The target is a YbgC/YbaW family acyl-CoA thioester hydrolase from Rikenellaceae.

Target sequence: MLNGNQYYMITTPIQLRFNDIDIQGHMYNGQYQHIFDLGKNEYFERVLGIEHMDGEQTVVTASSTTNFYVPVGMKDSIVIRTSIERVGTKSFTVFQQMVDRNTGTVKADSRTVLVGWNAVAKESFSIPDQWREKIEREEHFTE

Starting minibinder sequence: SYFVLIDIQNYGGEYYYYFIIKDLDTGEVYVIEGDIDLDDFYDDDDDDFNFDKLFDIVEKLLEQ

Here is the predicted structure of the unmutated complex.
């Protein structure tokens, strides 16, 4: 079935820094999620209109799954692609790829389960209808 | 009062699983390695992450 769309993910160019790279010329494993988070921040700003989440309406990470395919080196031209692949009642799953824009090679990908969290009350909350509607519109959920 | 993050890392088919637990009262952080089946933490009928199970596991892990 042709739906007439190209599927574009929010794309975030990344400037690698010397401190992101270990002595063997590879990105430290601990830096991957920090760099993925830059993509998440851009997604939240562009799609949800949120520049900064406050304590009563924030998110926390419940789960992070990272697949490492090819090490990232200092000479790679890295972009982060970010999408949301699922929205549940109190959680949503962010799917991200770390891609070398020159070769198209996916160096790593990540799935992060984020949960609506009220840090003042210390309890989860249901994903607001406003967030859900904007995500569903951006991601073109059909079901 | 604990926050728990499930961290799964896959290096070419070799999986590493961690519970990262932060005591919200003291600020202490604990890392516990172990096999984790992420499907065990989702509700089948609404495909949502099950927080009650996560908190139950934290309490059991910290009683040891």
């Amino acid at each position: 079935m042709l739906n007439g769309n190209q599927y574009y993910m929010i794309t975030t160019p990344i400037q690698l820094r010397f401190n992101d790279i270990d002595i063997q010329g590879h990105m430290y494993n601990g830096q991957y999620q920090h760099i993925f988070d830059l993509g998440k921040n851009e997604y939240f700003e562009r799609v949800l209109g949120i520049e900064h989440m406050d304590g009563e309406q924030t998110v926390v990470t419940a789960s992070s799954t990272t697949n490492f395919y090819v090490p990232v080196g200092m000479k790679d031209s890295i972009v982060i692609r970010t999408s949301i692949e699922r929205v549940g009642t109190k959680s949503f799953t962010v799917f991200q790829q770390m891609v070398d824009r020159n070769t198209g090679t996916v160096k790593a990908d990540s799935r992060t389960v984020l949960v609506g969290w009220n840090a003042v009350a210390k309890e989860s909350f249901s994903i607001p209808d406003q967030w859900r509607e904007k995500i569903e519109r951006e991601e073109h959920f059909t079901e | 009062s604990y926050f728990v993050l499930i961290d799964i890392q896959n290096y070419g088919g070799e999986y590493y699983y961690y519970f990262i637990i932060k005591d919200l009262d003291t600020g202490e952080v604990y890392v516990i390695e172990g096999d984790i089946d992420l499907d065990d933490f989702y509700d089948d009928d609404d495909d949502d992450f099950n927080f009650d199970k996560l908190f139950d596991i934290v309490e059991k892990l910290l009683e040891q």

All structures and binding changes described here are computed rather than measured, and reflect how a predictive model judges each variant's interface.

The first candidate combines p.Phe3Trp, p.Ile6His, p.Asn10Val and p.Asp47Gln. In the binder's first strand, Phe3 rests on target Val60 and Thr61, Ile6 pairs its backbone with target Ala62 and Ser64, and Asn10 does likewise with target Thr66 and Phe68. Binder loop residue Asp47 makes a backbone hydrogen bond to target Arg86.

Computationally, this binder compares very unfavorably with the starting design, which remains the reference, the best design so far and the basis for the next candidate. No reliable bound arrangement emerges. Changing three side chains along one strand may disturb its pairing with the target, but no single substitution can be blamed.

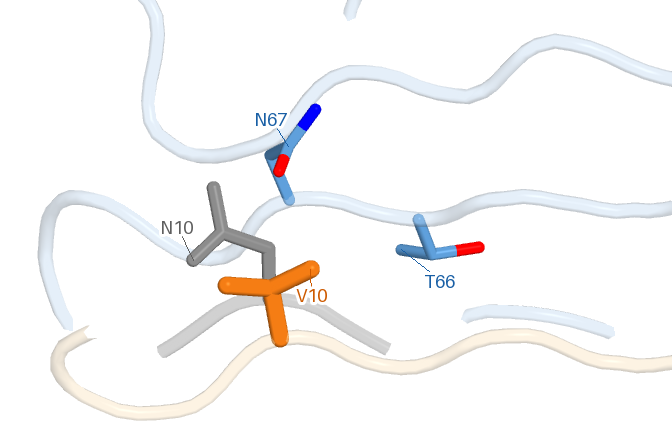
Binder substitution p.Asn10Val beside target Thr66 and Asn67, with the old side chain gray, the new one orange and target residues blue. Only one of the repeated predictions is pictured each time, with dashes for its possible hydrogen bonds; the text goes by what most predictions agree on, which may be fewer bonds.

The next candidate carries p.Asn10Asp, p.Leu38Tyr, p.Phe49Tyr and p.Phe51Met. Binder Asn10 hydrogen-bonds to target Asn67, and loop residue Leu38 grazes target Ser63 and Thr65. Binder Phe49, in a loop, lies against target Ala62 and Val113, while Phe51, in the helix, meets target Val115.

The variant is predicted to bind far less strongly than the reference and is dropped. Its position on the target is uncertain. One possibility is that the added hydroxyl at binder position 49 suits its nonpolar neighbors poorly.

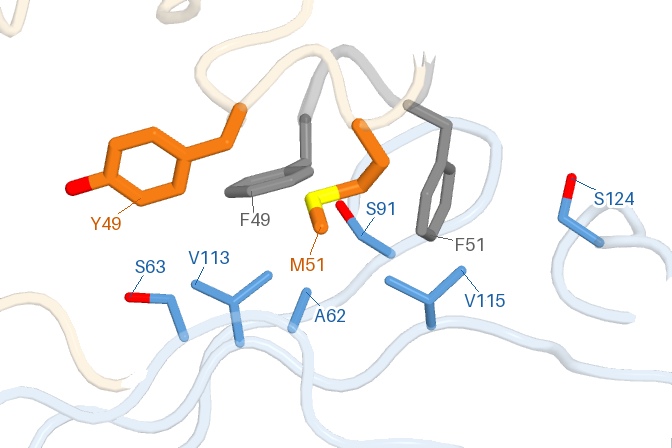
Substitutions p.Phe49Tyr and p.Phe51Met, overlaid on the earlier pose, near target Ala62, Val113 and Val115.

Substitution p.Asp52Glu lengthens an acidic residue in the binder's helix that has no lasting contact with the target. The predicted effect on binding is neutral, so the reference stands. Glutamate also finds no steady partner, and keeping the same charge outside the interface probably changes little.

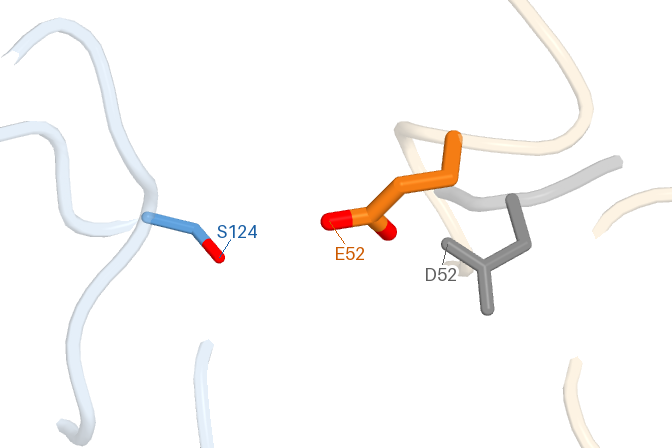
Substitution p.Asp52Glu with target Ser124.

Another candidate joins p.Val4Ala, p.Tyr42Met, p.Asp48Glu and p.Phe49Met. Binder strand residue Val4 brushes target Thr61 and Ala62, and loop residue Tyr42 skims target Arg86 and Val113. Binder Asp48 hydrogen-bonds to target Ser91 and the backbone of target Thr89 and Lys90, while its neighbor Phe49 covers target Ala62 and Val113.

Predicted affinity declines sharply, and the candidate is set aside without a dependable model of its complex. A longer acid at binder position 48 could overshoot its partners, and losing the ring at 49 could loosen the packing, though these effects are not separated.

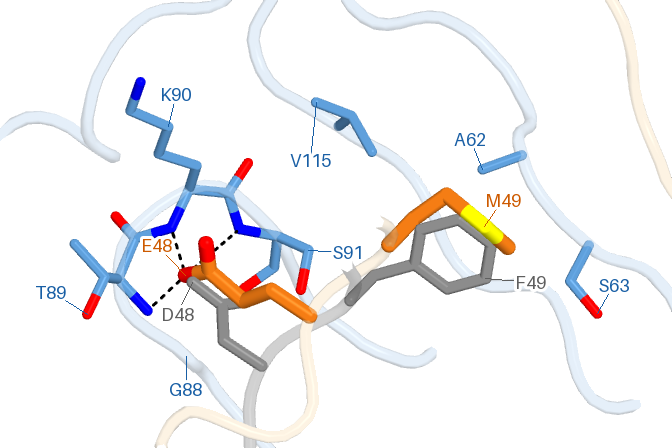
Substitutions p.Asp48Glu and p.Phe49Met near target Ala62, Thr89, Lys90 and Ser91.

Substitution p.Phe51Tyr adds a hydroxyl to the binder helix residue that leans on target Val115. With it, the binder is expected to hold the target more firmly, and this candidate becomes the reference.

Binder Tyr51 now sits against target Val60, Ala62 and Trp117, and binder Phe49 gains a backbone hydrogen bond to target Ser91. Tyrosine preserves the aromatic surface while making its tip polar, which may favor a different seating of the ring and the adjoining loop.

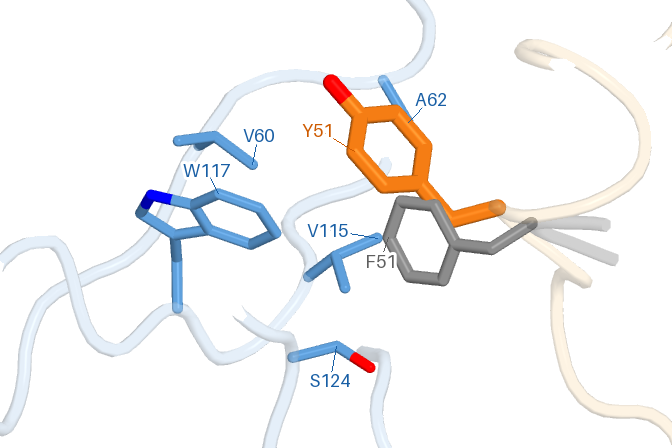
Substitution p.Phe51Tyr among target Val60, Ala62, Val115 and Trp117.

On this background, p.Leu5Tyr replaces a binder strand residue that touches target Thr61, Ala62 and Ser63. Computationally, the candidate binds comparably to the reference, and leucine stays. Tyrosine retains the contacts with target Thr61 and Ala62 but not Ser63, suggesting that there is room for a ring here but little to gain from it.

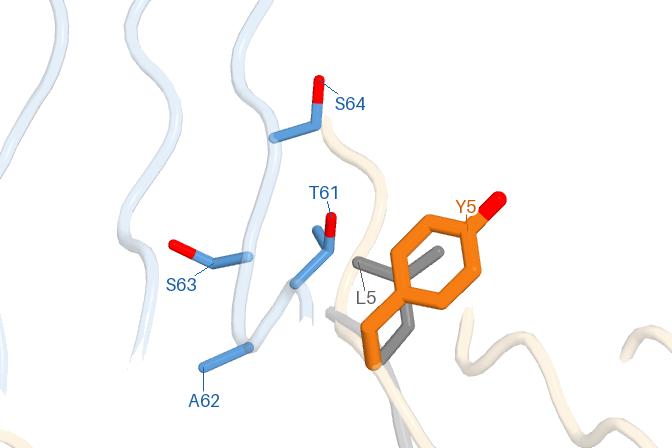
Substitution p.Leu5Tyr beside target Thr61 through Ser64.

The next candidate combines p.Phe3Leu, p.Ile6Met, p.Gln9Met and p.Leu38Phe. In the reference, binder Phe3 contacts target Val60 and Trp117, Ile6 rests on target Ser63, Gln9 meets target Phe68, and Leu38 lightly touches target Ser63 and Thr65.

The variant is predicted to bind much less strongly and is discarded. The three strand positions keep their contacts, and binder Phe38 just reaches target Ser63. Binder Tyr51 loses target Val60, while binder Leu24 gains a contact with target Lys122 and binder Asp48 a salt bridge to target Arg86. These shifts do not explain so large a decline.

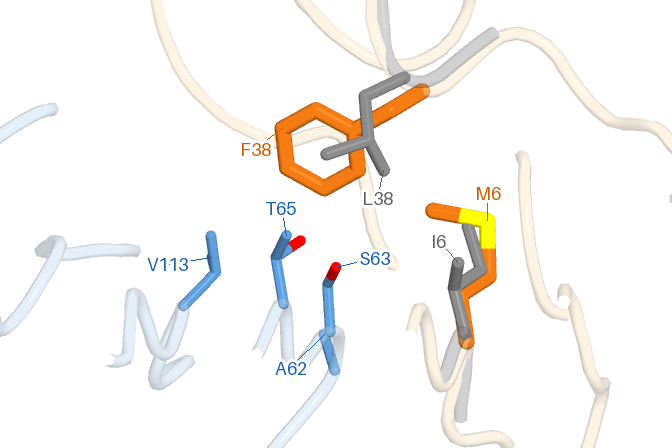
Substitutions p.Ile6Met and p.Leu38Phe near target Ala62, Ser63, Thr65 and Val113.

Substitution p.Asp52Glu is now tried beside binder Tyr51, where the aspartate still lacks a steady target partner. Its computed effect is neutral, and it is not retained.

This time the glutamate lies against target Trp117 and hydrogen-bonds to target Ser124, including its backbone, while binder Leu5 loses target Ser63. New hydrogen bonds often just replace bonds to water, which may be why these bring no clear benefit.

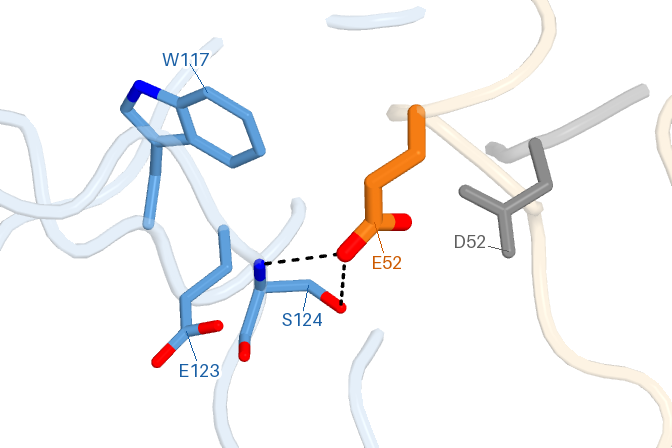
Substitution p.Asp52Glu with target Trp117, Glu123 and Ser124.

A further candidate alters the binder's first strand with p.Phe3Tyr, p.Leu5Gln, p.Ile6Val and p.Gln9Met. The original residues contact, respectively, target Val60 and Trp117, target Thr61 through Ser63, target Ala62 through Ser64, and target Phe68.

Modelled affinity declines, leaving the reference in place. Binder Tyr3 gains a hydrogen bond to the backbone of target Thr61 but leaves target Trp117, and Gln5 touches only target Thr61. Binder Val6 keeps its backbone pairing without resting on target Ser63, and Met9 still meets target Phe68. Thinner packing along the strand is a plausible cause.

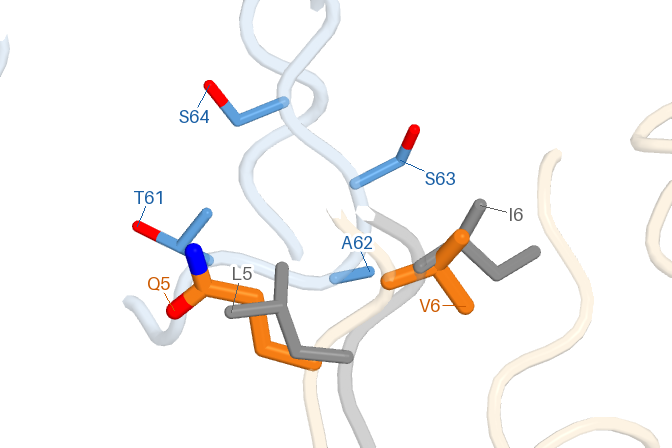
Substitutions p.Ile6Val and p.Leu5Gln along target Thr61 through Ser64.

Substitution p.Tyr11Lys changes a binder strand residue that hydrogen-bonds to target Asn29 and leans on target Phe68. With lysine, the binder is predicted to hold the target about as firmly, so tyrosine stays.

The bond to target Asn29 disappears, as does the contact between binder Leu5 and target Ser63. Lysine still touches target Phe68, and its long hydrocarbon stem may stand in for the ring.

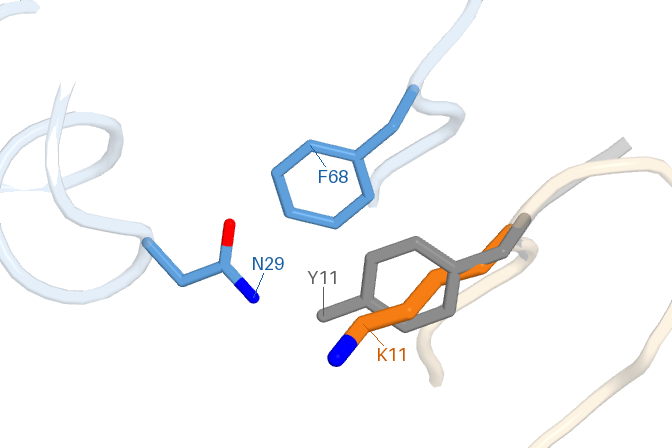
Substitution p.Tyr11Lys with target Asn29 and Phe68.

Next, p.Ile6Met is tested alone, at the binder residue that pairs with target Ala62 and Ser64 and rests on target Ser63. Computed binding is comparable to that of the reference, which is kept.

Methionine preserves all these contacts, probably because the hydrogen bonds belong to the backbone. By itself, then, this substitution does not account for the large decline of the earlier combination containing it.

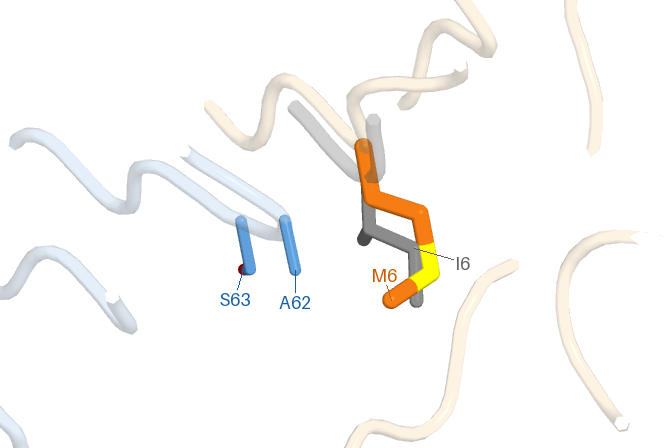
Substitution p.Ile6Met beside target Ala62 and Ser63.

Another candidate carries p.Phe3Leu, p.Ile6Leu, p.Ile36Tyr and p.Leu38Pro. Binder Phe3 touches target Val60 and Trp117, and Ile6 lies along target Ala62 through Ser64. Among the binder's loop residues, Ile36 has no regular partner and Leu38 grazes target Ser63 and Thr65.

This variant is expected to bind less strongly than the reference and is not kept. Both new leucines preserve the old contacts, while binder Tyr36 and Pro38 make no steady ones. Binder Tyr11 gains packing against target Asn29, but Phe49 loses its bond to target Ser91 and Tyr51 leaves target Val60. Proline's restricted backbone may reshape the loop, though its role is not isolated.

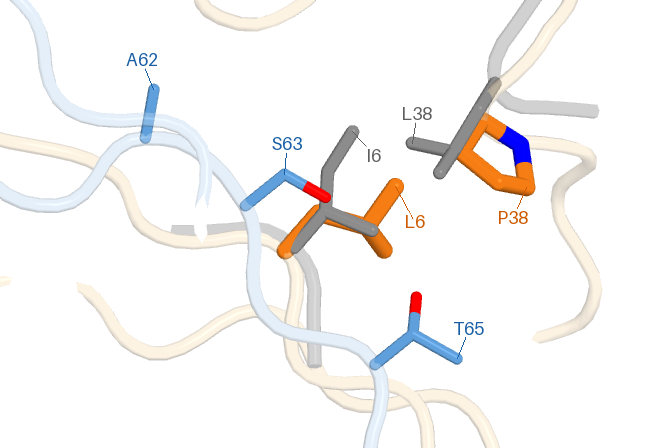
Substitutions p.Ile6Leu and p.Leu38Pro near target Ala62, Ser63 and Thr65.

Substitution p.Asn10Ile changes a binder residue that pairs with the backbone of target Thr66 and Phe68 and both touches and hydrogen-bonds to target Asn67. The modelled effect is neutral, and asparagine remains.

Isoleucine keeps the pairing and packing but gives up the bond to target Asn67, while binder Tyr42 gains one to target Arg86. Either the lost bond matters little, or it is offset by that gain or by isoleucine's preference for strands.

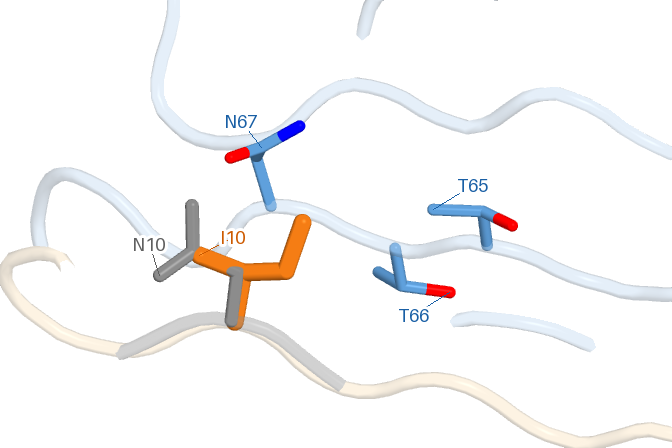
Substitution p.Asn10Ile beside target Thr65, Thr66 and Asn67.

The next candidate brings together p.Gln9Met, p.Leu38Asn, p.Tyr42Trp and p.Phe49Thr. Binder Gln9 meets target Phe68, Leu38 brushes target Ser63 and Thr65, and Tyr42 skims target Arg86, Thr93 and Val113. Binder Phe49 covers target Ala62 and Val113 and bonds through its backbone to target Ser91.

Predicted affinity falls steeply, and the reference stands. The variant cannot be placed reliably on the target. Threonine may be too small and polar to replace binder Phe49. Each candidate that alters this residue fares similarly, although always with other substitutions present.

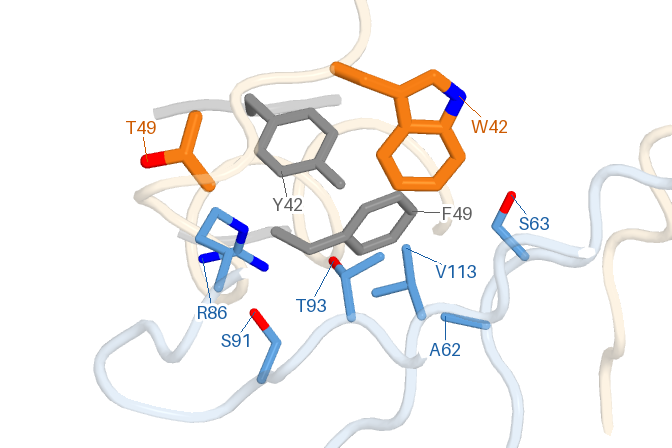
Substitutions p.Phe49Thr and p.Tyr42Trp, overlaid on the earlier pose, near target Ala62, Arg86, Ser91 and Val113.

A further candidate combines p.Leu5Arg, p.Asp7Glu, p.Tyr30Glu and p.Tyr42Phe. Binder Leu5 lies against target Thr61 through Ser63, and nearby Asp7 just reaches target Ser64. Binder Tyr30, in the third strand, has no steady target contact, and Tyr42 skims target Arg86, Thr93 and Val113.

With these substitutions, the binder is predicted to hold the target more firmly, and all four pass into the new reference. Binder Phe42 now settles against target Arg86, Arg5 touches target Thr61 and Ala62, Glu7 still only grazes target Ser64, and Glu30 remains without a partner. Binder Tyr51 loses target Val60 and Trp117. An aromatic ring can interact favorably with arginine, so Phe42 may contribute, but the gain belongs to the whole set.

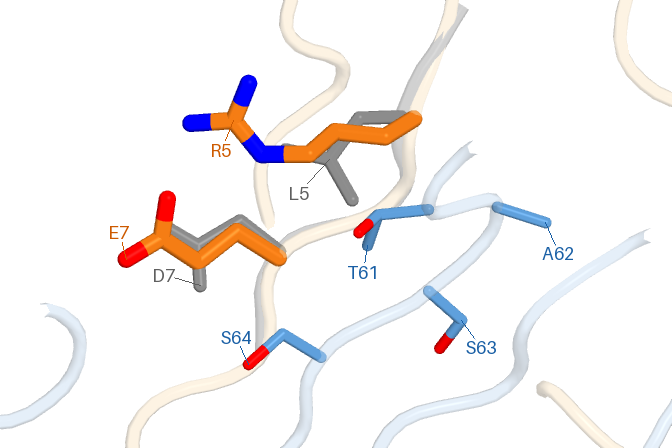
Substitutions p.Leu5Arg and p.Asp7Glu along target Thr61 through Ser64.

Substitution p.Asp48Lys reverses the charge of a binder loop residue that now hydrogen-bonds to the backbone of target Thr89, Lys90 and Ser91, and to that serine's side chain. Computationally, binding compares very unfavorably with the reference, so aspartate is kept.

No trustworthy bound structure results. A short carboxylate is well suited to accepting hydrogen bonds from a loop's backbone amides. Lysine's side chain cannot do so and may also be repelled by target Arg86 and Lys90, so the substitution probably removes an anchor.

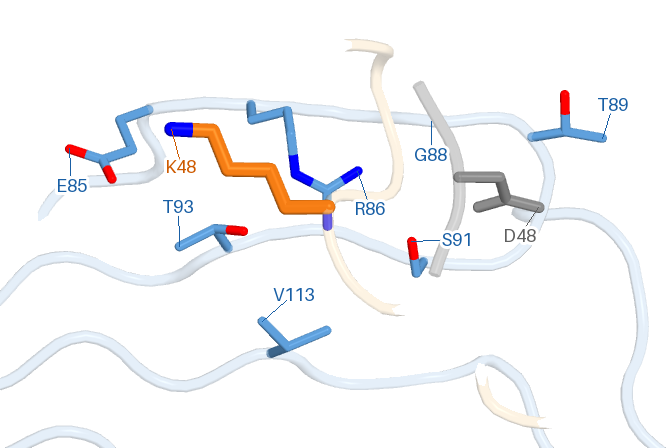
Substitution p.Asp48Lys, overlaid on the earlier pose, near target Arg86, Gly88, Thr89 and Ser91.

In the same binder loop, p.Asp47Glu lengthens a residue that rests on target Arg86 and makes a backbone hydrogen bond to it. The variant is predicted to bind about as strongly as the reference and is not adopted. Glutamate only brushes target Arg86 and Gly88, suggesting that the closer contact is dispensable, at least while the negative charge remains.

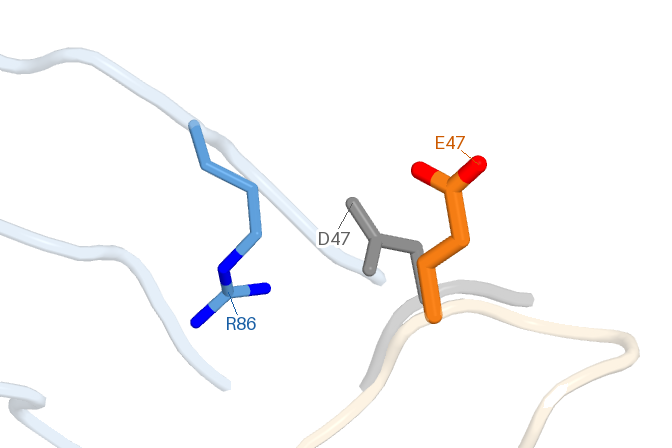
Substitution p.Asp47Glu beside target Arg86.

Substitution p.Asp46Glu alters a binder loop residue in faint contact with target Gly88 and Thr89. Computed affinity holds steady, and the reference is unchanged. Glutamate grazes target Arg86 instead, and exchanging one marginal contact for another probably matters little.

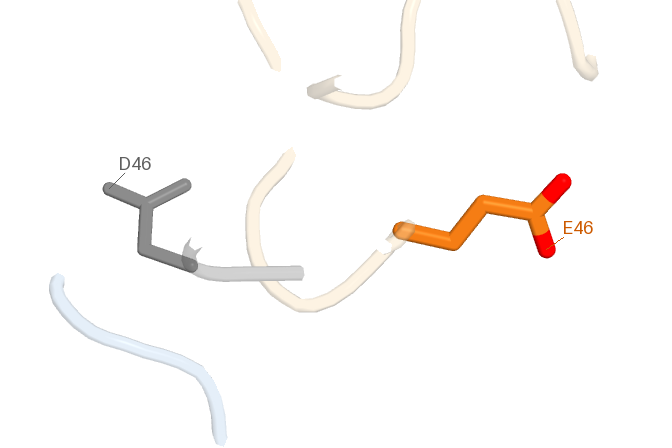
Substitution p.Asp46Glu, with the old binder overlaid on the new pose and no target residue near enough to draw.

The best design overall carries p.Leu5Arg, p.Asp7Glu, p.Tyr30Glu, p.Tyr42Phe and p.Phe51Tyr. It is predicted to bind far better than the starting design, and its interface is modelled with confidence.

Final sequence: SYFVRIEIQNYGGEYYYYFIIKDLDTGEVEVIEGDIDLDDFFDDDDDDFNYDKLFDIVEKLLEQ

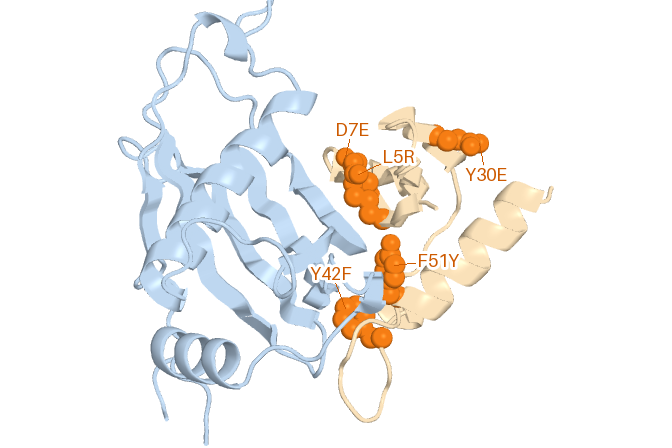
The whole final complex, with the target pale blue, the binder pale orange and side chains that differ from the start as orange spheres.

The predictions favor a binder that lays a strand alongside target Val60 through Phe68, with binder positions 6, 8 and 10 supplying backbone hydrogen bonds. Side chains here have some freedom: tyrosine at 5, methionine at 6, isoleucine at 10 and lysine at 11 are each tolerated alone. Phenylalanine is the safest choice at binder position 3, against target Val60 and Trp117, although its replacements are seen only in combinations.

A second attachment comes from the binder's loop and helix. The predictions favor aspartate at 48, facing target Thr89 through Ser91, and tyrosine over phenylalanine at 51, beside target Ala62. They also support phenylalanine at 49, against target Ala62 and Val113, and at 42, against target Arg86, though that evidence comes from grouped substitutions. Binder positions 46, 47 and 52 accept either acidic residue.

The clearest thing to avoid is lysine at binder position 48. Replacing binder Phe49 or changing positions 3 and 6 together also looks risky, and extra contacts alone are no assurance of stronger predicted binding.